Changes to an antibody Fv against coenzyme PQQ synthesis protein D

Target, coenzyme PQQ synthesis protein D from Ktedonobacterales: MKEEQNILTDTSFPRLALKARVQIDKVTGQPILLYPEGVLLLNETGAAIVRLCDGSRSLLQIVEELSLQYRQSPAQIQPEIARYLVLLYRHSLLEIESSEFPSFH

Starting Fv, with heavy chain (HC) and light chain (LC) each numbered sequentially: VH: EVQLVQSGAEVKKPGASVKVSCKASGYTFMKYSISWVRQAPGQRLEWMGYIDPSSGETKYNEKFTGRVTITRDTSASTAYMELSSLRSEDTAVYYCARGIDSFALDNTHTFDYWGQGTLVTVSS VL: DIQMTQSPSSLSASVGDRVTITCRASQDIYLQPNWYQQKPGKAPKLLLYYADELASGVPSRFSGSGSGTDYTLTISSLQPEDFATYFCQQVFNTYSTFGGGTKVEIK

Computed backbone of the complex, before any changes:
Amino acid sequence: MKEEQNILTDTSFPRLALKARVQIDKVTGQPILLYPEGVLLLNETGAAIVRLCDGSRSLLQIVEELSLQYRQSPAQIQPEIARYLVLLYRHSLLEIESSEFPSFH
Amino acid sequence: EVQLVQSGAEVKKPGASVKVSCKASGYTFMKYSISWVRQAPGQRLEWMGYIDPSSGETKYNEKFTGRVTITRDTSASTAYMELSSLRSEDTAVYYCARGIDSFALDNTHTFDYWGQGTLVTVSS
Amino acid sequence: DIQMTQSPSSLSASVGDRVTITCRASQDIYLQPNWYQQKPGKAPKLLLYYADELASGVPSRFSGSGSGTDYTLTISSLQPEDFATYFCQQVFNTYSTFGGGTKVEIK
């Protein structure tokens, strides 16, 4: 498997795309990422990651927060987090910048 | 290293039941769902149901109308599928399959490792 | 039930050919097909999930595309080990369903 590492680095700032949102399916109680073209079924970890993708945290910061939450080293989880964020980016569900997004809200 | 090893071929008469086992090794059994999928000769794959080994929760394809029961023995790292009231059209290879490991996605119906299959033949 | 219709049901190809297999869902499955390879006497092997994501260890000559109801598996340059039957699967709803398969045979 090949990952595109040029897209996402430790100092990248991811933000969920405007067209996408996380919600809890009222019937199943399962978190989902909903967007006009489709649905991505999430587990609790996936929902937690997306909630941290608000443009104010670098990848390194996201990894550190989740490392503490799941009691796993950054080295163990960073490849998995990165792969998931690249998937979201490839499907236009995530924006990525090299610096913090401007605050308008 | 991840392996799902199923019990051997069975020959059954109509009206009987069959119970197929699926012993998991090389990974944490409780962490991954197990589905059962069958394939009749020359036919498409058909999902029968799954079990979450940690909770024991199951979900079944309603096509089988209460004839299928999926269970597990966590101490033996083994899942089971029992199909009752067998008919000749139940002749198939029965597979167990593990839901893919995903850090962030719910992939219970995406199967990354499969058992070798168990041929069940139902004949008079 | 979401029905998955594959075409063609079989095809003959030579090593090095570009092979395209299609799968049509009876309703929108929102980029949620998987693709499997099955060789005679063996269990299926996962190739692609979420329409275009390669499974671990799968060669890059396999790719997926599509949206809505229409999805495609492409093998860019067929290799001797690729002669097999290929199945699509929808995973959009609880009762996951599979296509009828496409057998790729040596010409």
């Amino acid at each position: 498997m090949k990952e595109e590492q040029n897209i996402l680095t430790d100092t990248s700032f991811p933000r969920l795309a405007l067209k996408a949102r996380v919600q809890i399916d009222k019937v199943t109680g399962q978190p989902i990422l909903l967007y006009p073209e489709g649905v991505l079924l999430l587990n609790e970890t996936g929902a937690a990651i997306v909630r941290l993708c608000d443009g104010s945290r670098s990848l390194l910061q996201i990894v550190e927060e989740l490392s503490l939450q799941y009691r796993q080293s950054p080295a163990q989880i960073q490849p998995e987090i990165a792969r998931y964020l690249v998937l979201l980016y490839r499907h236009s569900l995530l924006e990525i910048e090299s610096s913090e997004f401007p605050s308008f809200h | 290293e991840v392996q799902l090893v199923q019990s051997g071929a069975e020959v059954k008469k109509p009206g009987a039941s069959v119970k197929v086992s699926c012993k998991a090794s090389g990974y944490t059994f409780m962490k991954y769902s197990i589905s059962w999928v069958r394939q009749a000769p020359g036919q498409r794959l058909e999902w029968m149901g799954y079990i979450d080994p940690s909770s024991g929760e199951t979900k079944y394809n309603e096509k089988f109308t209460g004839r299928v029961t999926i269970t597990r023995d966590t101490s033996a790292s083994t899942a089971y599928m029992e199909l009752s009231s067998l008919r000749s059209e139940d002749t198939a290879v029965y597979y167990c399959a593990r839901g893919i490991d995903s850090f962030a996605l719910d992939n219970t119906h995406t199967f990354d490792y499969w058992g070798q299959g168990t041929l069940v033949t139902v004949s008079s | 039930d979401i029905q998955m219709t594959q075409s063609p049901s079989s095809l003959s190809a030579s090593v090095g050919d570009r092979v395209t297999i299609t799968c049509r869902a009876s309703q929108d499955i929102y980029l949620q097909p998987n693709w499997y390879q099955q060789k005679p006497g063996k269990a299926p092997k996962l190739l692609l999930y979420y329409a275009d994501e390669l499974a671990s260890g799968v060669p890059s000559r396999f790719s997926g595309s599509g949206s809505g109801t229409d999805y495609t598996l492409t093998i860019s340059s067929l290799q001797p080990e690729d002669f097999a039957t290929y199945f699509c699967q929808q995973v959009f709803n609880t009762y996951s369903t599979f296509g009828g398969g496409t057998k790729v045979e040596i010409k």

All structures and binding outcomes described here were computed rather than measured.

1. HC D106->S was predicted to be very harmful. In the parent sequence, this CDR-H3 aspartate hydrogen-bonded to target Q30, lay against target Q30 and L41, and paired its backbone with that of L41, a strand residue. The mutant could not be placed reliably on the target. Serine can still pair through its backbone, so the missing charge or shorter reach probably mattered.

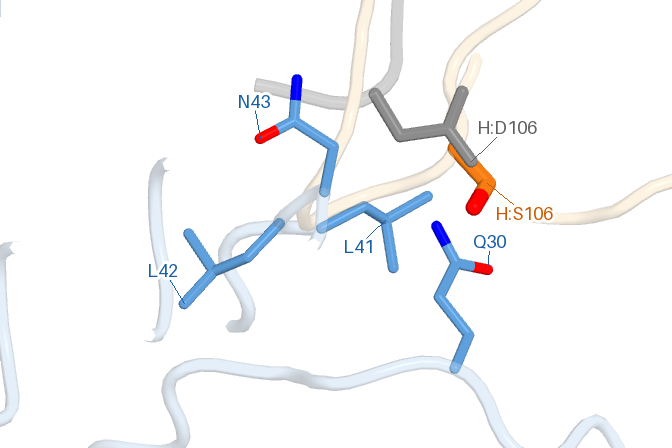
HC D106->S overlaid on the parent pose near target Q30 and L41, with the old side chain gray, the new one orange and target residues blue. Each close-up shows one of several predicted models, with close polar atoms joined by dashes; some don't hold up in repeat predictions, and the text doesn't count them.

2. HC S102->R/HC F103->I was far inferior by the score. Both CDR-H3 residues had made backbone hydrogen bonds to target N43, and HC F103 had nestled among the target's helical residues T45, I49, I77, E80 and I81. No dependable pose emerged. Isoleucine may have underfilled the ring's space, or arginine may have disturbed the loop; the two effects could not be separated.

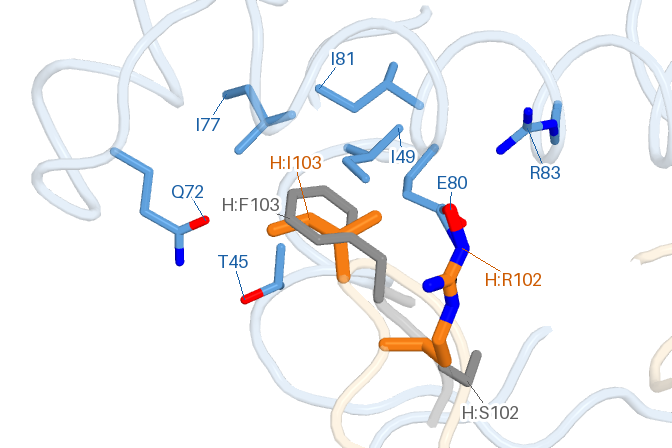
HC S102->R/HC F103->I with target T45, I49, I77, E80 and I81.

3. HC S102->G was predicted to do considerable harm on its own, leaving the binding mode uncertain. Serine's only contact had been its backbone hydrogen bond to target N43, which glycine could also make in principle. The added flexibility may have loosened the shape of CDR-H3.

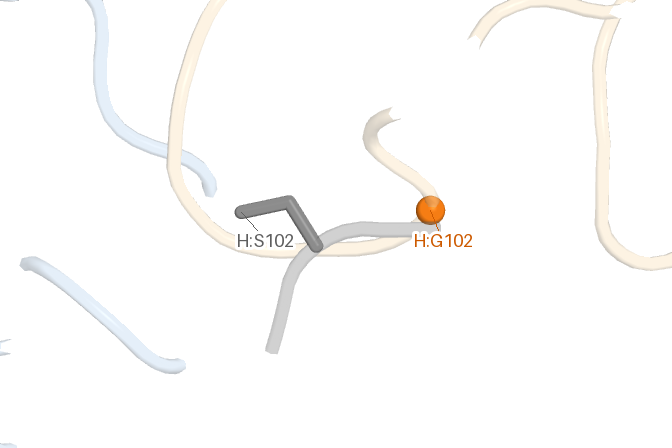
HC S102->G overlaid on the parent pose, with no target residue near enough to draw.

4. With HC D106->F/LC Q32->F, the mutant was much inferior by the score and had no convincing placement. Neither ring could replace the side-chain hydrogen bonds from HC D106 to target Q30 and from LC Q32, in CDR-L1, to the backbone of target V39. Lost polarity or added bulk at either position could have been responsible.

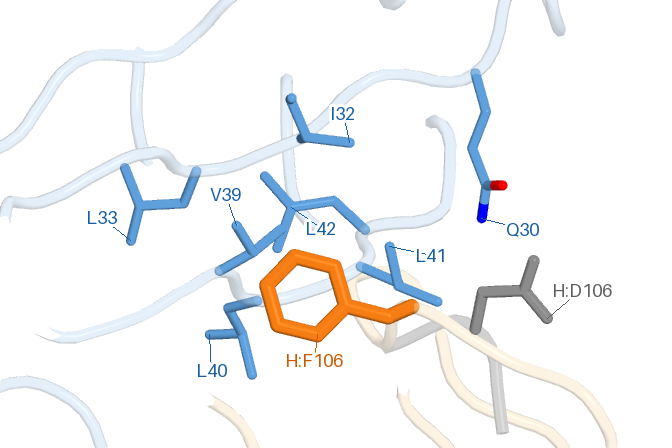
HC D106->F overlaid on the parent pose beside target Q30, V39, L40 and L41.

5. LC E53->D, in CDR-L2, was predicted to be strongly harmful. The glutamate had rested on target L87 and formed a salt bridge with target R90, both in helix. Aspartate kept the charge, yet the mutant had no trustworthy pose. Being one methylene shorter, it probably could not cover the leucine and reach the arginine as well.

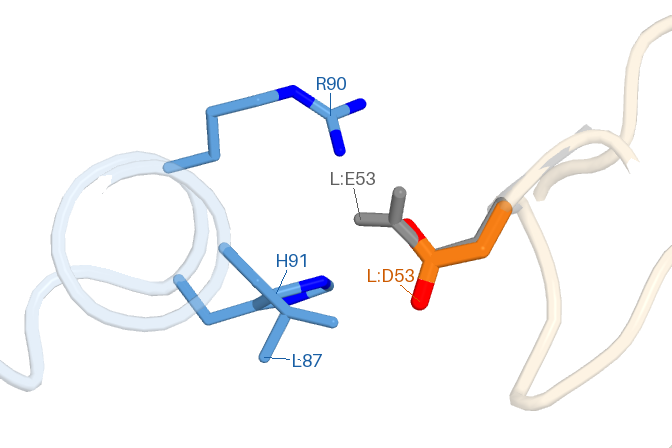
LC E53->D overlaid on the parent pose near target L87, R90 and H91.

6. LC I29->N was far superior by the score, and this mutant became the parent sequence. Neither residue at this CDR-L1 position touched the target consistently. Nearby, LC L31 gained packing against target V39, while LC Q32 lost its hydrogen bond to the V39 backbone. The benefit therefore seemed indirect, perhaps a resettling of the loop against the target strand.

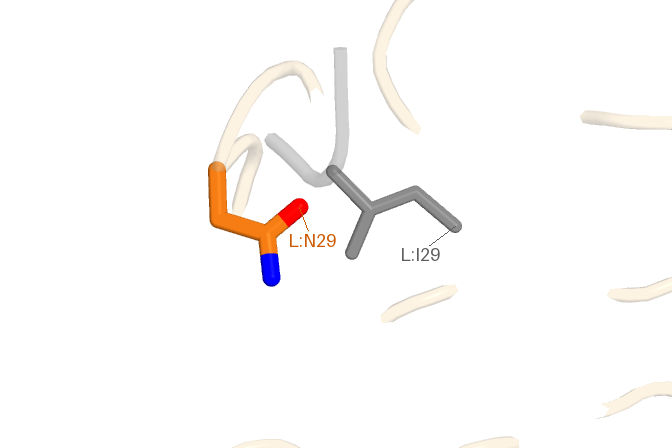
LC I29->N with the old binder overlaid on the new pose and no target residue near enough to draw.

7. HC A104->P/HC L105->F was predicted to be highly harmful, and no reliable complex was found. HC A104 had paired backbones with target N43 and touched target Y84, while HC L105 had packed against target Y84 and L87. Proline lacks the amide hydrogen used in backbone pairing, and phenylalanine might have crowded the helix, but neither change was tested alone.

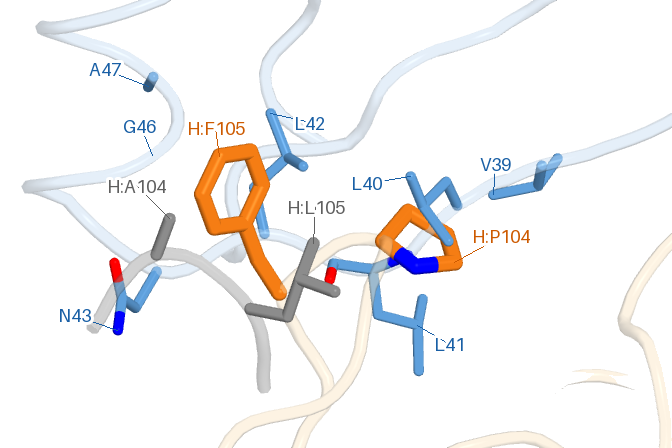
HC A104->P/HC L105->F overlaid on the parent pose near target L40, L41, L42 and N43.

8. By the score, HC D106->T/LC L31->D was greatly inferior. Threonine removed the carboxylate beside target Q30 and L41, and aspartate put a charge where leucine had met the nonpolar target V39. The mutant's position on the target was unresolved, and either change could plausibly account for that.

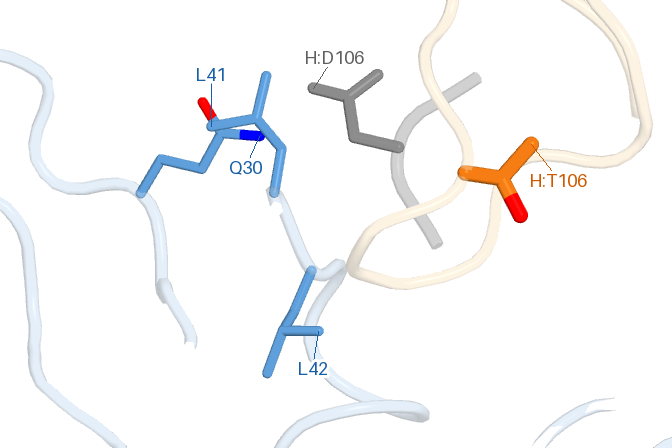
HC D106->T overlaid on the parent pose with target Q30, L41 and L42.

9. HC D112->E was predicted to be helpful and was carried into the parent sequence. This residue, near the base of CDR-H3, had no stable target contact before or after. HC L105 gained a backbone hydrogen bond to target N43 as HC S102 lost one. That exchange hinted at a small shift of the loop, though it did not clearly explain the gain.

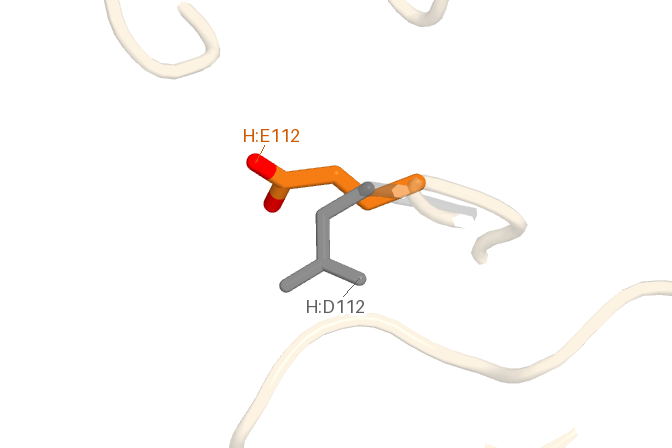
HC D112->E, with no target residue near enough to draw.

10. HC D106->N proved far inferior by the score. Asparagine kept the backbone pairing with target L41 and packed against target L41 and L42, but lost both the hydrogen bond and the packing with target Q30. Since it is nearly the size of aspartate, the result suggested that the carboxylate mattered and backbone pairing alone was insufficient.

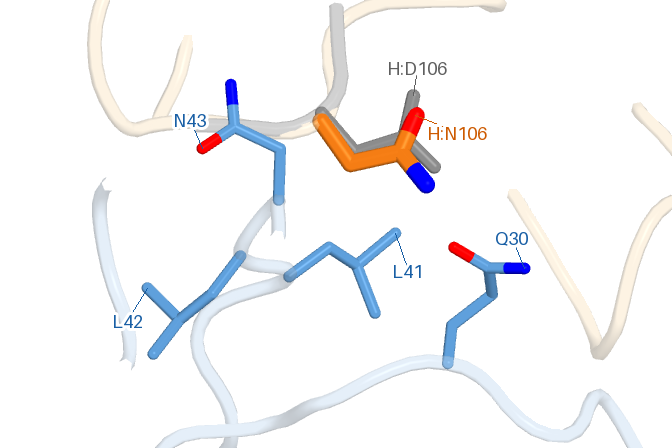
HC D106->N with target Q30, L41, L42 and N43.

11. The change HC S102->P was predicted to be severely harmful. In this parent sequence the serine only grazed target N43, yet the proline mutant could not be positioned with any certainty. Together with the glycine result, this suggested that the position supported a particular loop shape, which either extra freedom or a rigid ring could upset.

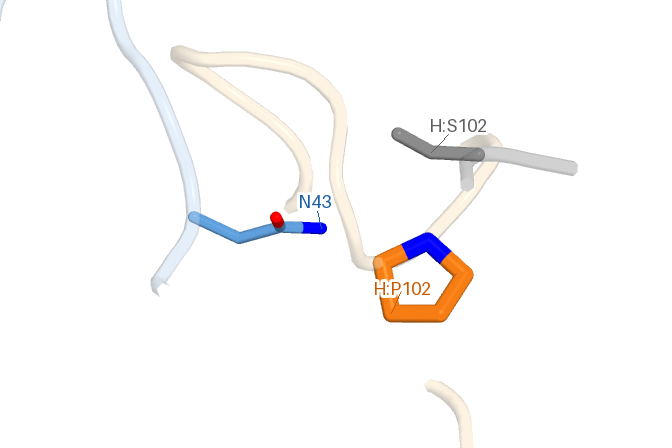
HC S102->P overlaid on the parent pose beside target N43.

12. HC L105->F/HC D106->A was markedly inferior by the score, with no credible pose. The leucine had packed against target L40 and Y84 and hydrogen-bonded through its backbone to target N43; the aspartate had engaged target Q30 and L41. Losing the carboxylate might have been enough, as with serine and asparagine, so the effect of phenylalanine remained unknown.

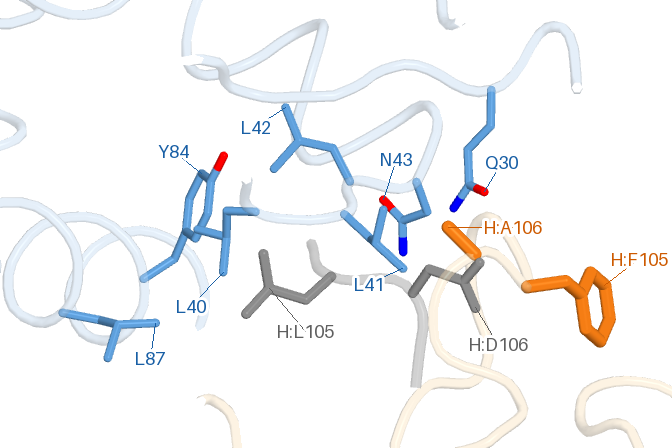
HC L105->F/HC D106->A overlaid on the parent pose near target Q30, L40, L41, N43 and Y84.

13. For HC A104->M/LC N93->K, the prediction was substantial harm. Methionine retained alanine's contacts with target N43 and Y84 and also reached target G46 and I49. In CDR-L3, asparagine had only brushed target T28, whereas lysine lay against target Q30. These added contacts did not explain the decline, although crowding or a poorly placed positive charge was possible.

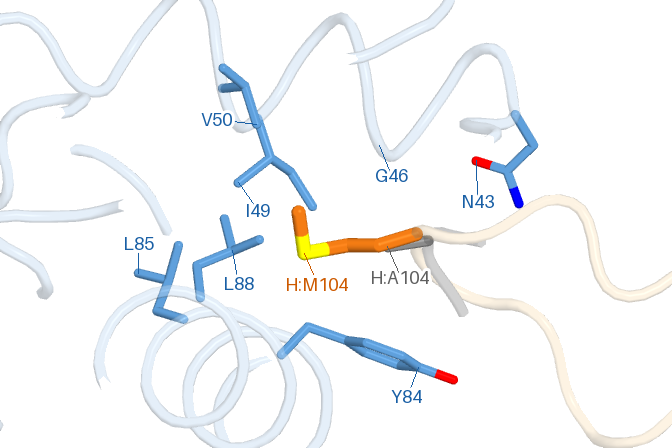
HC A104->M among target N43, G46, I49 and Y84.

14. HC D106->E/LC Y50->I was superior by the score, and both changes entered the parent sequence. Glutamate kept the negative charge and the pairing and packing with target L41, but gave up target Q30, so that hydrogen bond was dispensable here. In CDR-L2, isoleucine preserved tyrosine's contacts with target L40 and L87 and added target H91. LC D52 also gained a hydrogen bond to target H91, and LC N93 one to target T28. The smaller side chain may have let the LC sit closer, but this mutant alone could not apportion the credit.

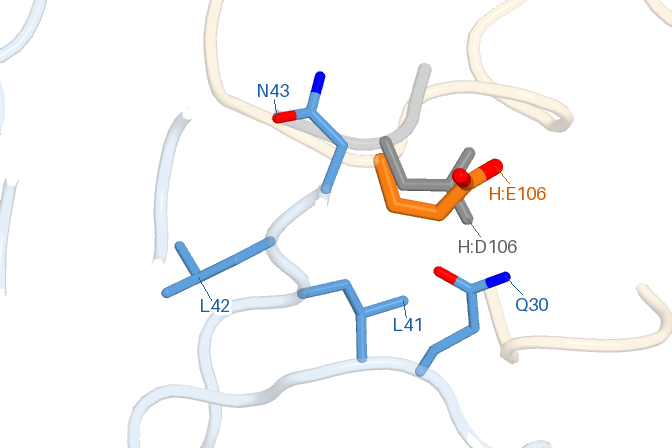
HC D106->E with target Q30, L41, L42 and N43.

15. LC I50->Y, which restored tyrosine while keeping HC E106, was predicted to be very harmful. The ring touched only target L87, losing target L40 and H91, and the hydrogen bond from LC N93 to target T28 disappeared. This isolated isoleucine as important alongside HC E106, probably because its compact shape fitted better between the target's strand and helix.

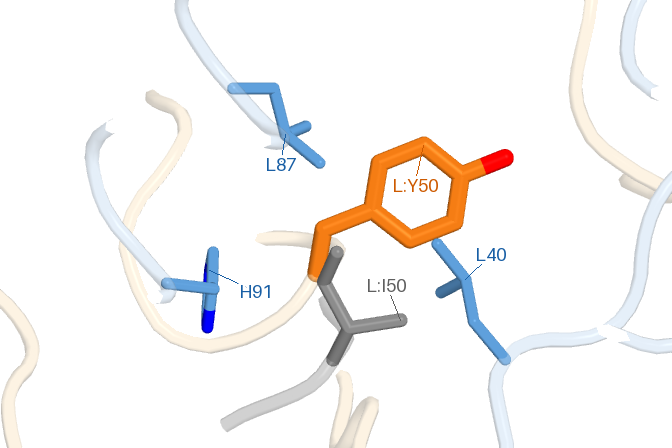
LC I50->Y with target L40, L87 and H91.

16. LC L31->F/LC E53->K was far inferior by the score and yielded no secure placement. The leucine had packed against target V39 and L41, and the glutamate had lain along target L87 and H91 while forming its salt bridge with target R90. Lysine would be expected to repel that arginine, and phenylalanine may have been too bulky, but their contributions were not separated.

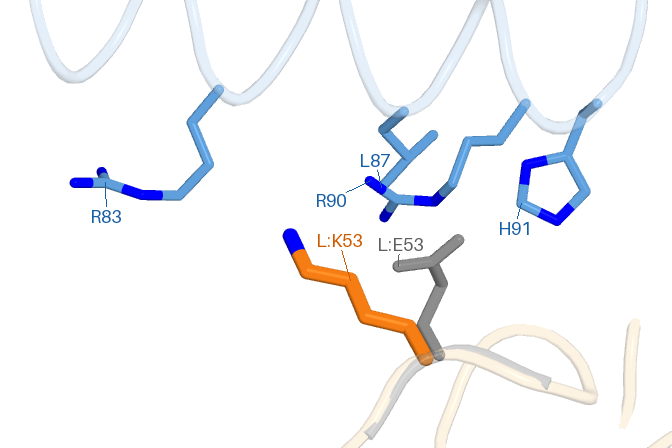
LC E53->K overlaid on the parent pose near target R83, L87, R90 and H91.

The best design was mutant 14, which carried HC D106->E/HC D112->E/LC I29->N/LC Y50->I. It was far superior to the starting Fv by the score, and its interface was predicted with confidence.

Final sequence: VH: EVQLVQSGAEVKKPGASVKVSCKASGYTFMKYSISWVRQAPGQRLEWMGYIDPSSGETKYNEKFTGRVTITRDTSASTAYMELSSLRSEDTAVYYCARGIDSFALENTHTFEYWGQGTLVTVSS VL: DIQMTQSPSSLSASVGDRVTITCRASQDNYLQPNWYQQKPGKAPKLLLYIADELASGVPSRFSGSGSGTDYTLTISSLQPEDFATYFCQQVFNTYSTFGGGTKVEIK

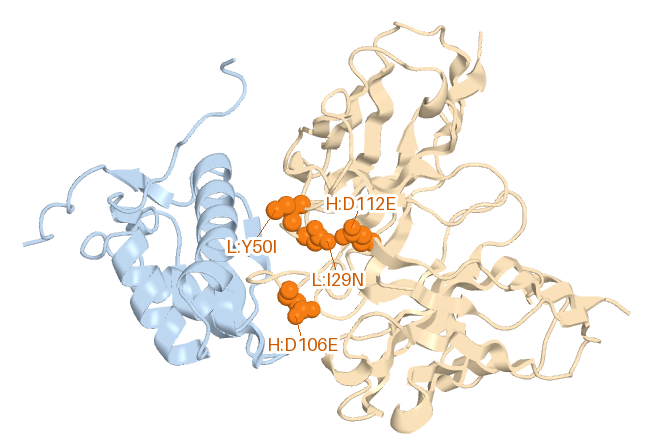
The final complex, with the target pale blue, the binder pale orange and side chains differing from the start as orange spheres.

The predictions favored a CDR-H3 that paired its backbone with target L41 and N43, through HC E106 and HC A104. Beside that pairing, HC F103 placed a ring among target T45, I49, Y70, I77, E80 and I81, and HC L105 covered target L40 and Y84. An acidic residue was preferred at HC 106. The small alanine at HC 104 and the hydrophobic residues at HC 103 and 105 were retained, though they were only challenged in double mutants.

On the LC, the predictions favored a compact hydrophobe at position 50 against target L40, L87 and H91, at least alongside HC E106, and glutamate's length at position 53 for target R90. LC Y30 and L31 lined the target strand at G38, V39 and L41. Polar residues completed the site, with LC Q32 hydrogen-bonding to target Y35, LC D52 to target H91, and LC N93 to target D25 and T28. LC N29 and HC E112 appeared to help without steady contact, perhaps by shaping their loops.

The predictions argued against neutral residues at HC 106, glycine or proline at HC 102, and a shorter acid at LC 53. Double mutants also counseled caution with proline or bulk at HC 104, a charge or ring at LC 31, and a positive charge facing target R90.